Side-chain changes in a nanobody designed against a cytochrome c oxidase copper chaperone

Target, a cytochrome c oxidase copper chaperone from Euphyllophyta: MSTSQGTSSVTQAASTQESKPKKKICCACPDTKRLRDECIVEHGPEHCGKWIEAHLRCLRSEGFNV

Starting nanobody: QVQLQESGGGLVQAGGSLRLSCAASGSSSIIVIMGWYRQAPGKQRELVAAITERGTTHYANSVKGRFTISRDNAANTVYLQMNSLKPEDTAVYYCNVVLEGPDARLENYWGQGTQVTVSS

Here is the predicted structure of the unmutated complex.
């Protein structure tokens, strides 16, 4: 019998740790990735901050720590 | 670290053709954009053509219809087929790649440049 309940493992990751992503980052959020990349080839990265940020937000919602 | 190996430049008569190549090596990151820029003496560097991983292309107006960009994703290599060359195309041509790291940061890498000279 164990009171070695391992209580230490229970709570530490729950609230601040995002769920692990199901996909590799190269393949996640394909719609925002396409929009970012198409904007960059047409206008250059300095004019595509909106799409860059939109892709980062999508990645965060998928569990990436970006 | 990424190393870019450019080739295909040189001297050509007006109306001729050249094919530039740029192979990227030493990277485990996905190359999301590959392209070519050029800089003539006394002028600012300008975009010539760029291509996304999925194959969407963009060309400067001055080269549309004459130049074709393509890439081989398995070889991490970008090509620029330059037809109907004009003396105004004379410049140093630079390969550019944009990498996406595991933190989604985009990083640009540049080749050393290859000279293209178009004589009349």

The site centered on a target helix running through Lys33 to Glu42. Binder Ile33, in CDR1, lay against target Asp37, Ile40 and Val41, and the last of these also met CDR2 residues Ala50, Thr52 and His58. Binder Glu53 and Glu100 formed salt bridges with target Lys33 and Arg36, respectively.

All structures and binding effects described here were computed predictions, not measurements. Numbering is sequential along each chain, and residues belong to the binder unless marked as the target's.

Step 1. Once Glu53→Trp and Pro102→Trp were introduced, the predicted interaction weakened relative to the start, which remained the working design. Trp53 lost the salt bridge to target Lys33, although Glu100 picked one up. Trp102, like the proline, only grazed target Ile25, so the added bulk apparently bought little.

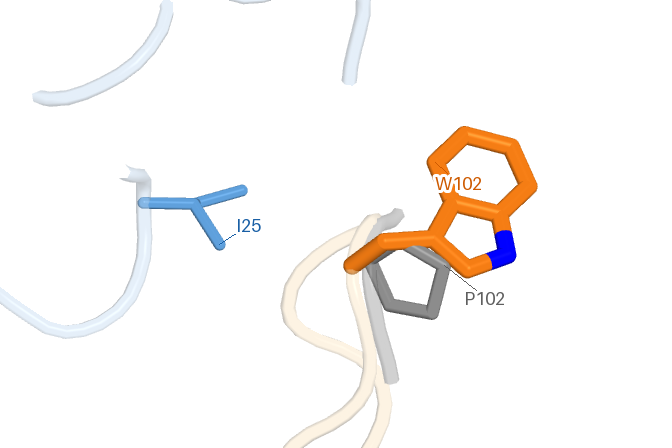
Pro102→Trp beside target Ile25, with the old side chain in gray, the new one in orange and the target in blue. Throughout, dashed lines are the polar contacts of just the one model drawn; the text counts only contacts that most of the models share.

Step 2. For the binder carrying Ile33→Arg and His58→Asn, predicted association was strongly disfavored relative to the working design. Arg33 hydrogen-bonded to the backbone of target Ile40 but gave up target Asp37 and Val41. Asn58 lost the histidine's packing on target Val41 and Glu42, and Thr56 left target Glu38, suggesting a looser hold along the helix.

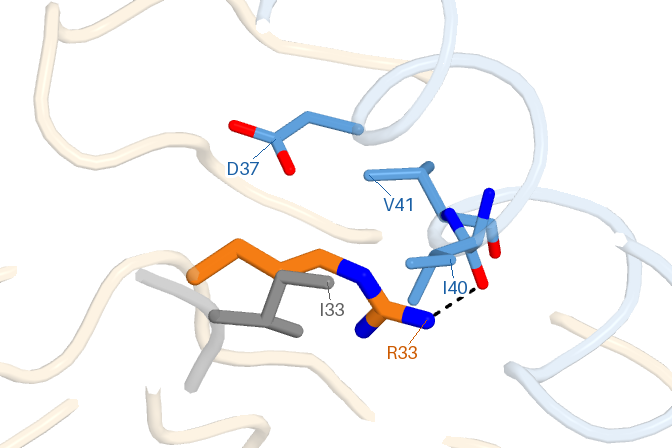
Ile33→Arg with target Asp37, Ile40 and Val41.

Step 3. The model output for Glu100→Trp and Pro102→Ile was severely impaired binding, with no reliable placement of the nanobody. Tryptophan could not reproduce the glutamate's salt bridge to target Arg36, a plausible cause that was not tested alone.

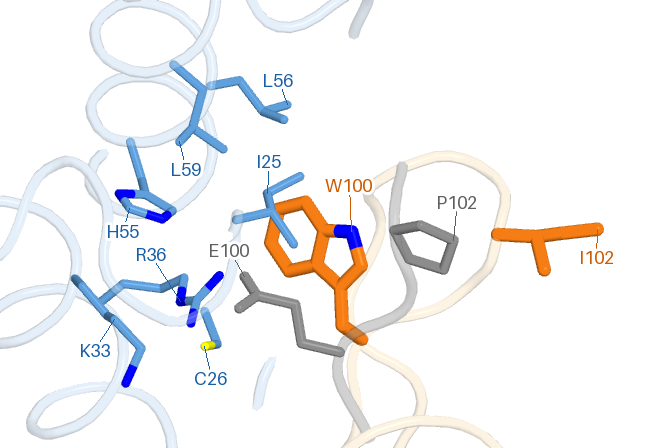
Glu100→Trp and Pro102→Ile with target residues including Ile25, Arg36 and His55.

Step 4. With Val32→Pro, Ala50→Tyr, Gly101→Phe and Pro102→Asn in place, the modelled interaction weakened. Tyr50 rested on target Val41 as alanine had, the other three touched the target only lightly, and Ala104 gained target Val66. These contacts did not explain the decline.

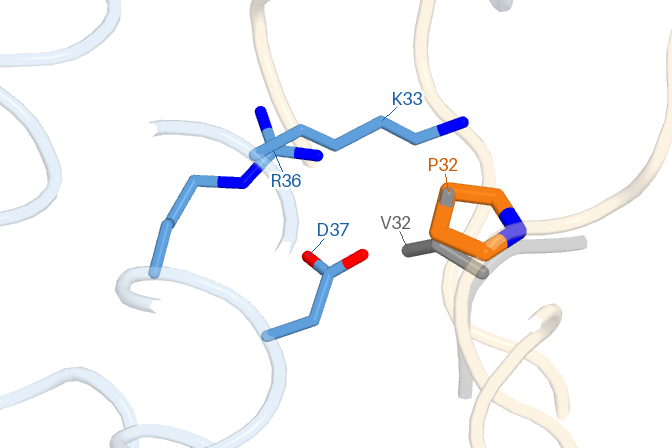
Val32→Pro with target Lys33, Arg36 and Asp37.

Step 5. For the binder carrying Val32→Pro, Glu53→Ser, Thr56→Val and Pro102→Glu, predicted association was favored, and all four changes entered the working design. Ser53 gave up the salt bridge to target Lys33, and Val56 stayed against target Glu38 without threonine's hydrogen bond. Positions 32 and 102 remained marginal. New packing by Ser29, Arg54 and Glu100 on target Cys26, Arg34 and Arg36, respectively, may have outweighed the polar losses.

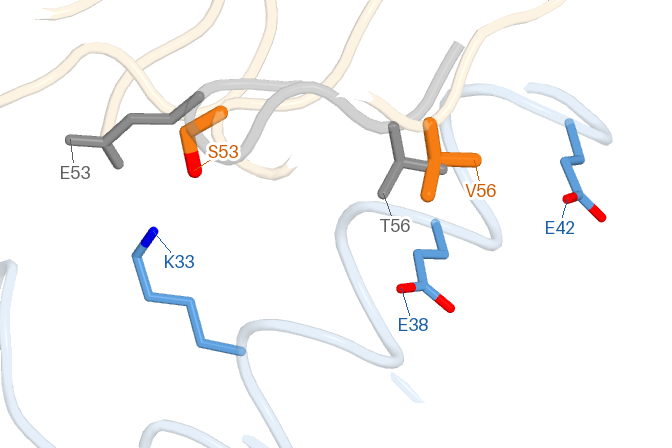
Thr56→Val and Glu53→Ser with target Lys33, Glu38 and Glu42.

Step 6. Modelling of Ser29→Gly, Thr52→Pro and Leu106→Arg gave greatly impaired binding and no trustworthy complex. Previously, Ser29 had met target Cys26, Thr52 target Asp37, Glu38 and Val41, and Leu106 target Arg36. Proline may have distorted CDR2, or Arg106 may have been repelled by the target arginine.

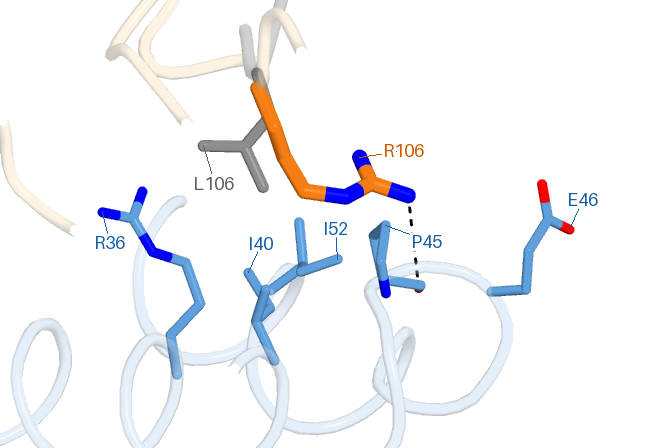
Leu106→Arg with target residues including Arg36, Ile40 and Ile52.

Step 7. Once Ala50→Glu, Ile51→Trp, Arg54→Glu and Ala104→Leu were introduced, the predicted interaction weakened sharply, and its geometry became uncertain. Ala50 had rested on target Val41, Arg54 on target Arg34 and Ala104 on target Val66. Two new carboxylates near an acid-rich helix could have been responsible, as could the added bulk.

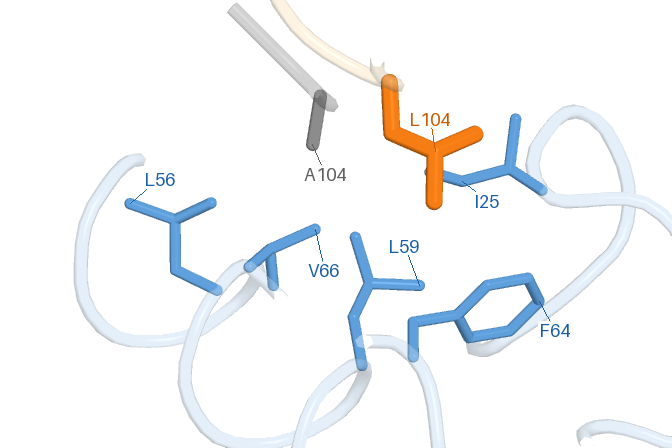
Ala104→Leu, laid onto the earlier design's pose, with target residues including Ile25, Leu59 and Val66.

Step 8. For the binder carrying Ser29→Leu, Ile33→Phe, Ala50→Leu and Asp103→Met, computed association was strongly disfavored. The nanobody shifted, and position 29 lost target Cys26 while position 33 lost target Val41. Met103 gained target Asn65 and Val66, but the larger side chains at 33 and 50 probably crowded the center of the site.

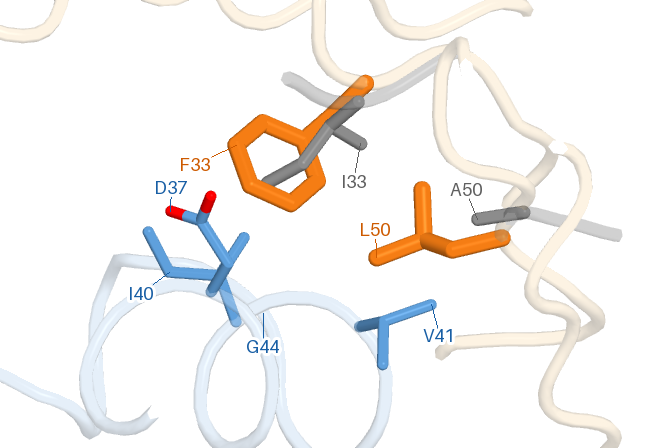
Ile33→Phe and Ala50→Leu with target Asp37, Ile40, Val41 and Gly44.

Step 9. The model output for Val56→Phe and Leu106→Gln was essentially unaltered binding, and neither change was kept. Phe56 retained target Glu38 and reached target Val41, whereas Gln106 only brushed target Arg36, where leucine had packed. The gain and loss may have cancelled.

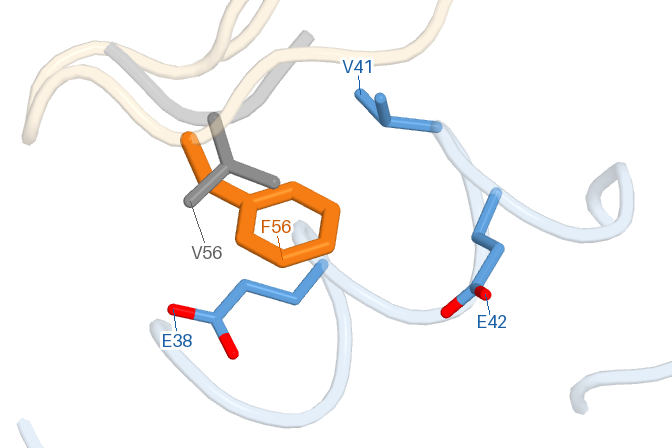
Val56→Phe with target Glu38, Val41 and Glu42.

Step 10. After Ile33→Arg and Leu106→Asp were introduced, the predicted interaction persisted at about the same level, and the working design stood. Unlike in step 2, Arg33 preserved the packing on target Asp37, Ile40 and Val41, and it added a salt bridge to that aspartate. This may have offset its closeness to the like charge of target Arg36 and the loss of steady contact at position 106.

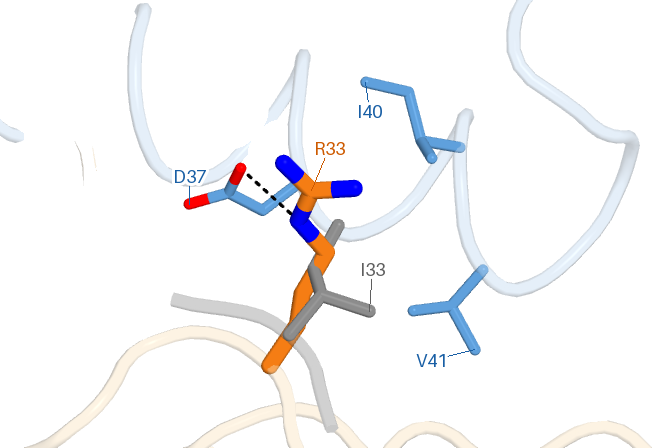
Ile33→Arg with target Asp37, Ile40 and Val41.

Step 11. For the binder carrying Ala50→Val, Val56→Thr and Glu100→Tyr, predicted association was heavily disfavored, and no dependable arrangement emerged. Glu100 had paired with target Arg36 and hydrogen-bonded to target His55. Losing its carboxylate was a likely factor, though a branched residue at 50 might also have crowded target Val41.

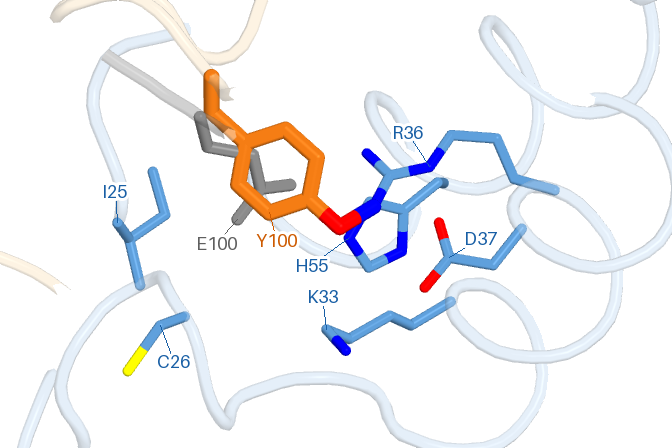
Glu100→Tyr with target residues including Lys33, Arg36 and His55.

Step 12. Modelling of Ser29→Asp, Ile33→Val and Asp103→Tyr gave improved binding, and this variant became the working design. Asp29 kept target Cys26, the smaller Val33 kept target Asp37, Ile40 and Val41, and Tyr103 skimmed target Leu56, Asn65 and Val66. Leu106 gained target Ile52, while Glu100 lost its hydrogen bond to target His55. A better nonpolar fit was a possible explanation, but no single change could be credited.

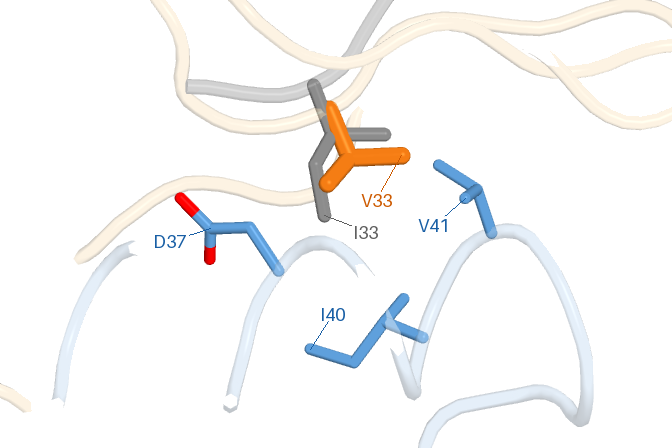
Ile33→Val with target Asp37, Ile40 and Val41.

Step 13. Once Val33→Arg, Val56→Thr and Tyr103→Met were introduced, the computed interaction weakened greatly. Arg33 hydrogen-bonded to the backbone of target Ile40 and Val41 but left target Asp37, much as in step 2. Position 56 lost target Glu38 and Asp29 lost target Cys26, and new packing on target Pro45 and Asn65 apparently did not compensate.

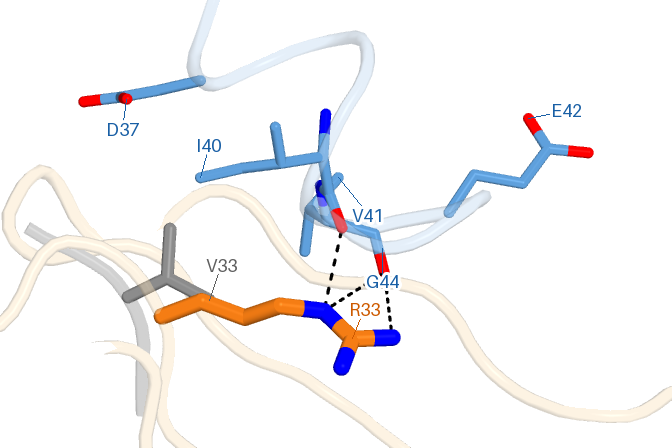
Val33→Arg with target residues including Asp37, Ile40 and Val41.

Step 14. For the binder carrying Ala50→Trp and Leu106→Phe, predicted association was strongly disfavored. The nanobody moved, with Trp50 lying on target Gly44 instead of Val41, and Phe106 exchanging target Ile52 for Ile40. Val33 lost target Asp37 and Ile40, suggesting that the large rings had displaced the core of the interface.

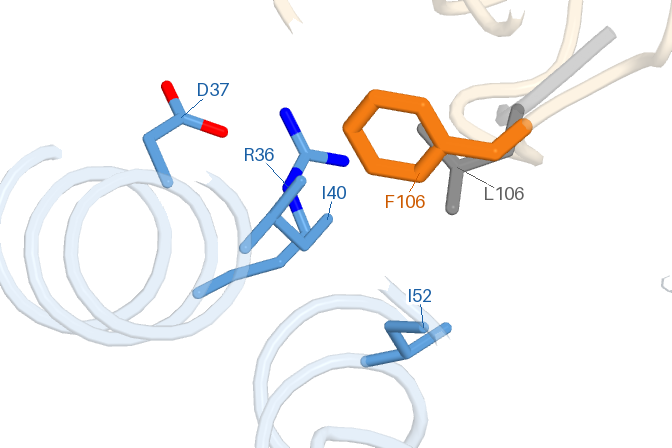
Leu106→Phe, with the old binder laid onto the new pose, beside target Arg36, Asp37, Ile40 and Ile52.

Step 15. The model output for Val33→His and Glu100→Trp was severely impaired binding without a well-defined complex. The pair removed both the compact side chain on target Asp37, Ile40 and Val41 and the charge partner of target Arg36. Either loss could have mattered.

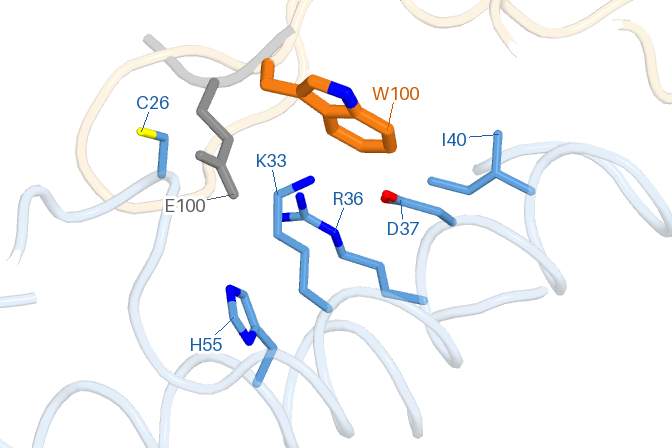
Glu100→Trp with target residues including Lys33, Arg36 and His55.

Step 16. With Asp29→Phe, Arg54→Thr and Asn108→Gln in place, the predicted interaction remained about the same, and none was carried forward. The longer Gln108 settled against target Pro45, which asparagine had only grazed. Phe29 and Thr54 lost target Cys26 and Arg34, respectively, perhaps offsetting that gain, although Ile30 took over the cysteine contact.

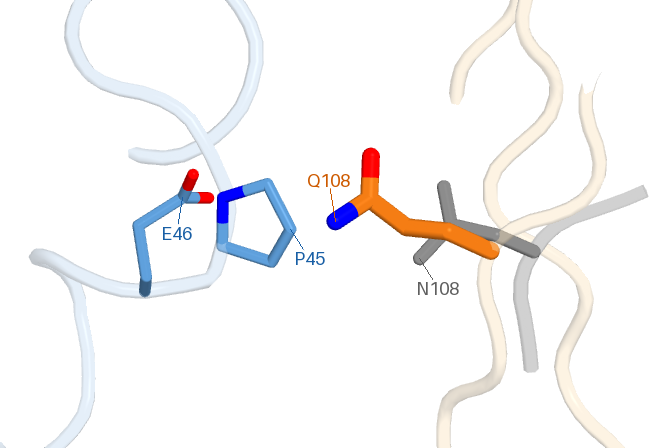
Asn108→Gln with target Pro45 and Glu46.

Step 17. For the binder carrying Thr52→Ser and Asn108→Gln, predicted association was favored over the working design, and both changes were kept. Ser52, lacking threonine's methyl group, touched target Asp37 and Val41 more lightly. Gln108 again lay against target Pro45 and Val98 gained target Ile40, so added CDR3 packing was a plausible source of the benefit.

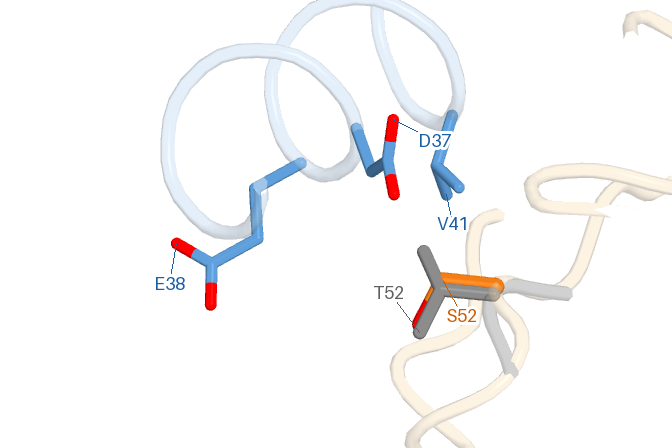
Thr52→Ser with target Asp37, Glu38 and Val41.

Step 18. Modelling of Ser28→Asp, Ser52→Thr, Arg54→Asp and Leu99→Ala gave roughly unaltered binding, and the working design was retained. Thr52 recovered its packing on target Asp37 and Val41, Asp54 lost target Arg34, and positions 28 and 99 had no lasting contact before or after. The effects were presumably small or opposed.

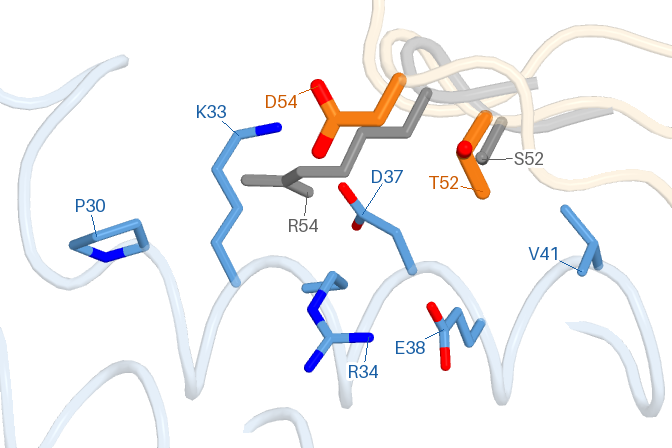
Ser52→Thr and Arg54→Asp with target residues including Arg34, Asp37 and Val41.

The best design was that of step 17, which was predicted to bind far better than the start. It combined Val32→Pro, Glu53→Ser, Thr56→Val and Pro102→Glu from step 5 and Ser29→Asp, Ile33→Val and Asp103→Tyr from step 12 with Thr52→Ser and Asn108→Gln.

Final nanobody: QVQLQESGGGLVQAGGSLRLSCAASGSSDIIPVMGWYRQAPGKQRELVAAISSRGVTHYANSVKGRFTISRDNAANTVYLQMNSLKPEDTAVYYCNVVLEGEYARLEQYWGQGTQVTVSS

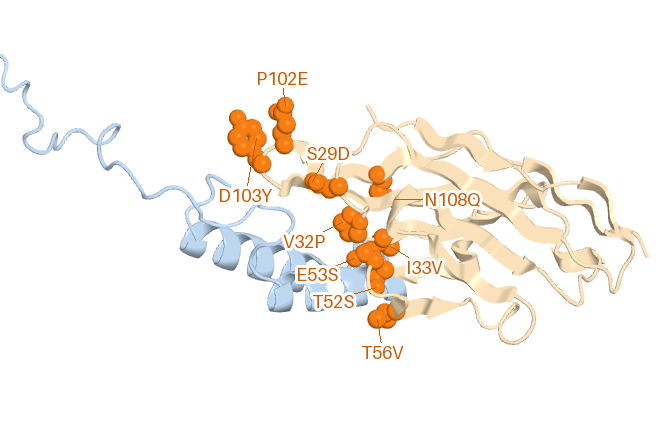
The whole final complex, with the target in pale blue, the binder in pale orange and side chains that differ from the start as orange spheres.

Overall, the predictions favored compact side chains against target Asp37, Ile40 and Val41, namely valine or isoleucine at binder position 33 and alanine at 50, with serine or threonine at 52 and His58 alongside. They also favored glutamate at 100 to pair with target Arg36. Around this core, the confidently modelled final interface placed Val56 on target Glu38, Leu106 on target Arg36 and Ile52, Val98 on target Ile40 and Pro45, and Gln108 on target Pro45. The contacts of Asp29 and Arg54 appeared more dispensable.

The predictions argued against aromatic residues at 100 and anything larger than alanine at 50. Every such variant fared worse, although each carried other changes too. Phenylalanine and histidine at 33 likewise appeared only in much poorer designs, and arginine there was tolerated only when it kept the original packing and paired with target Asp37.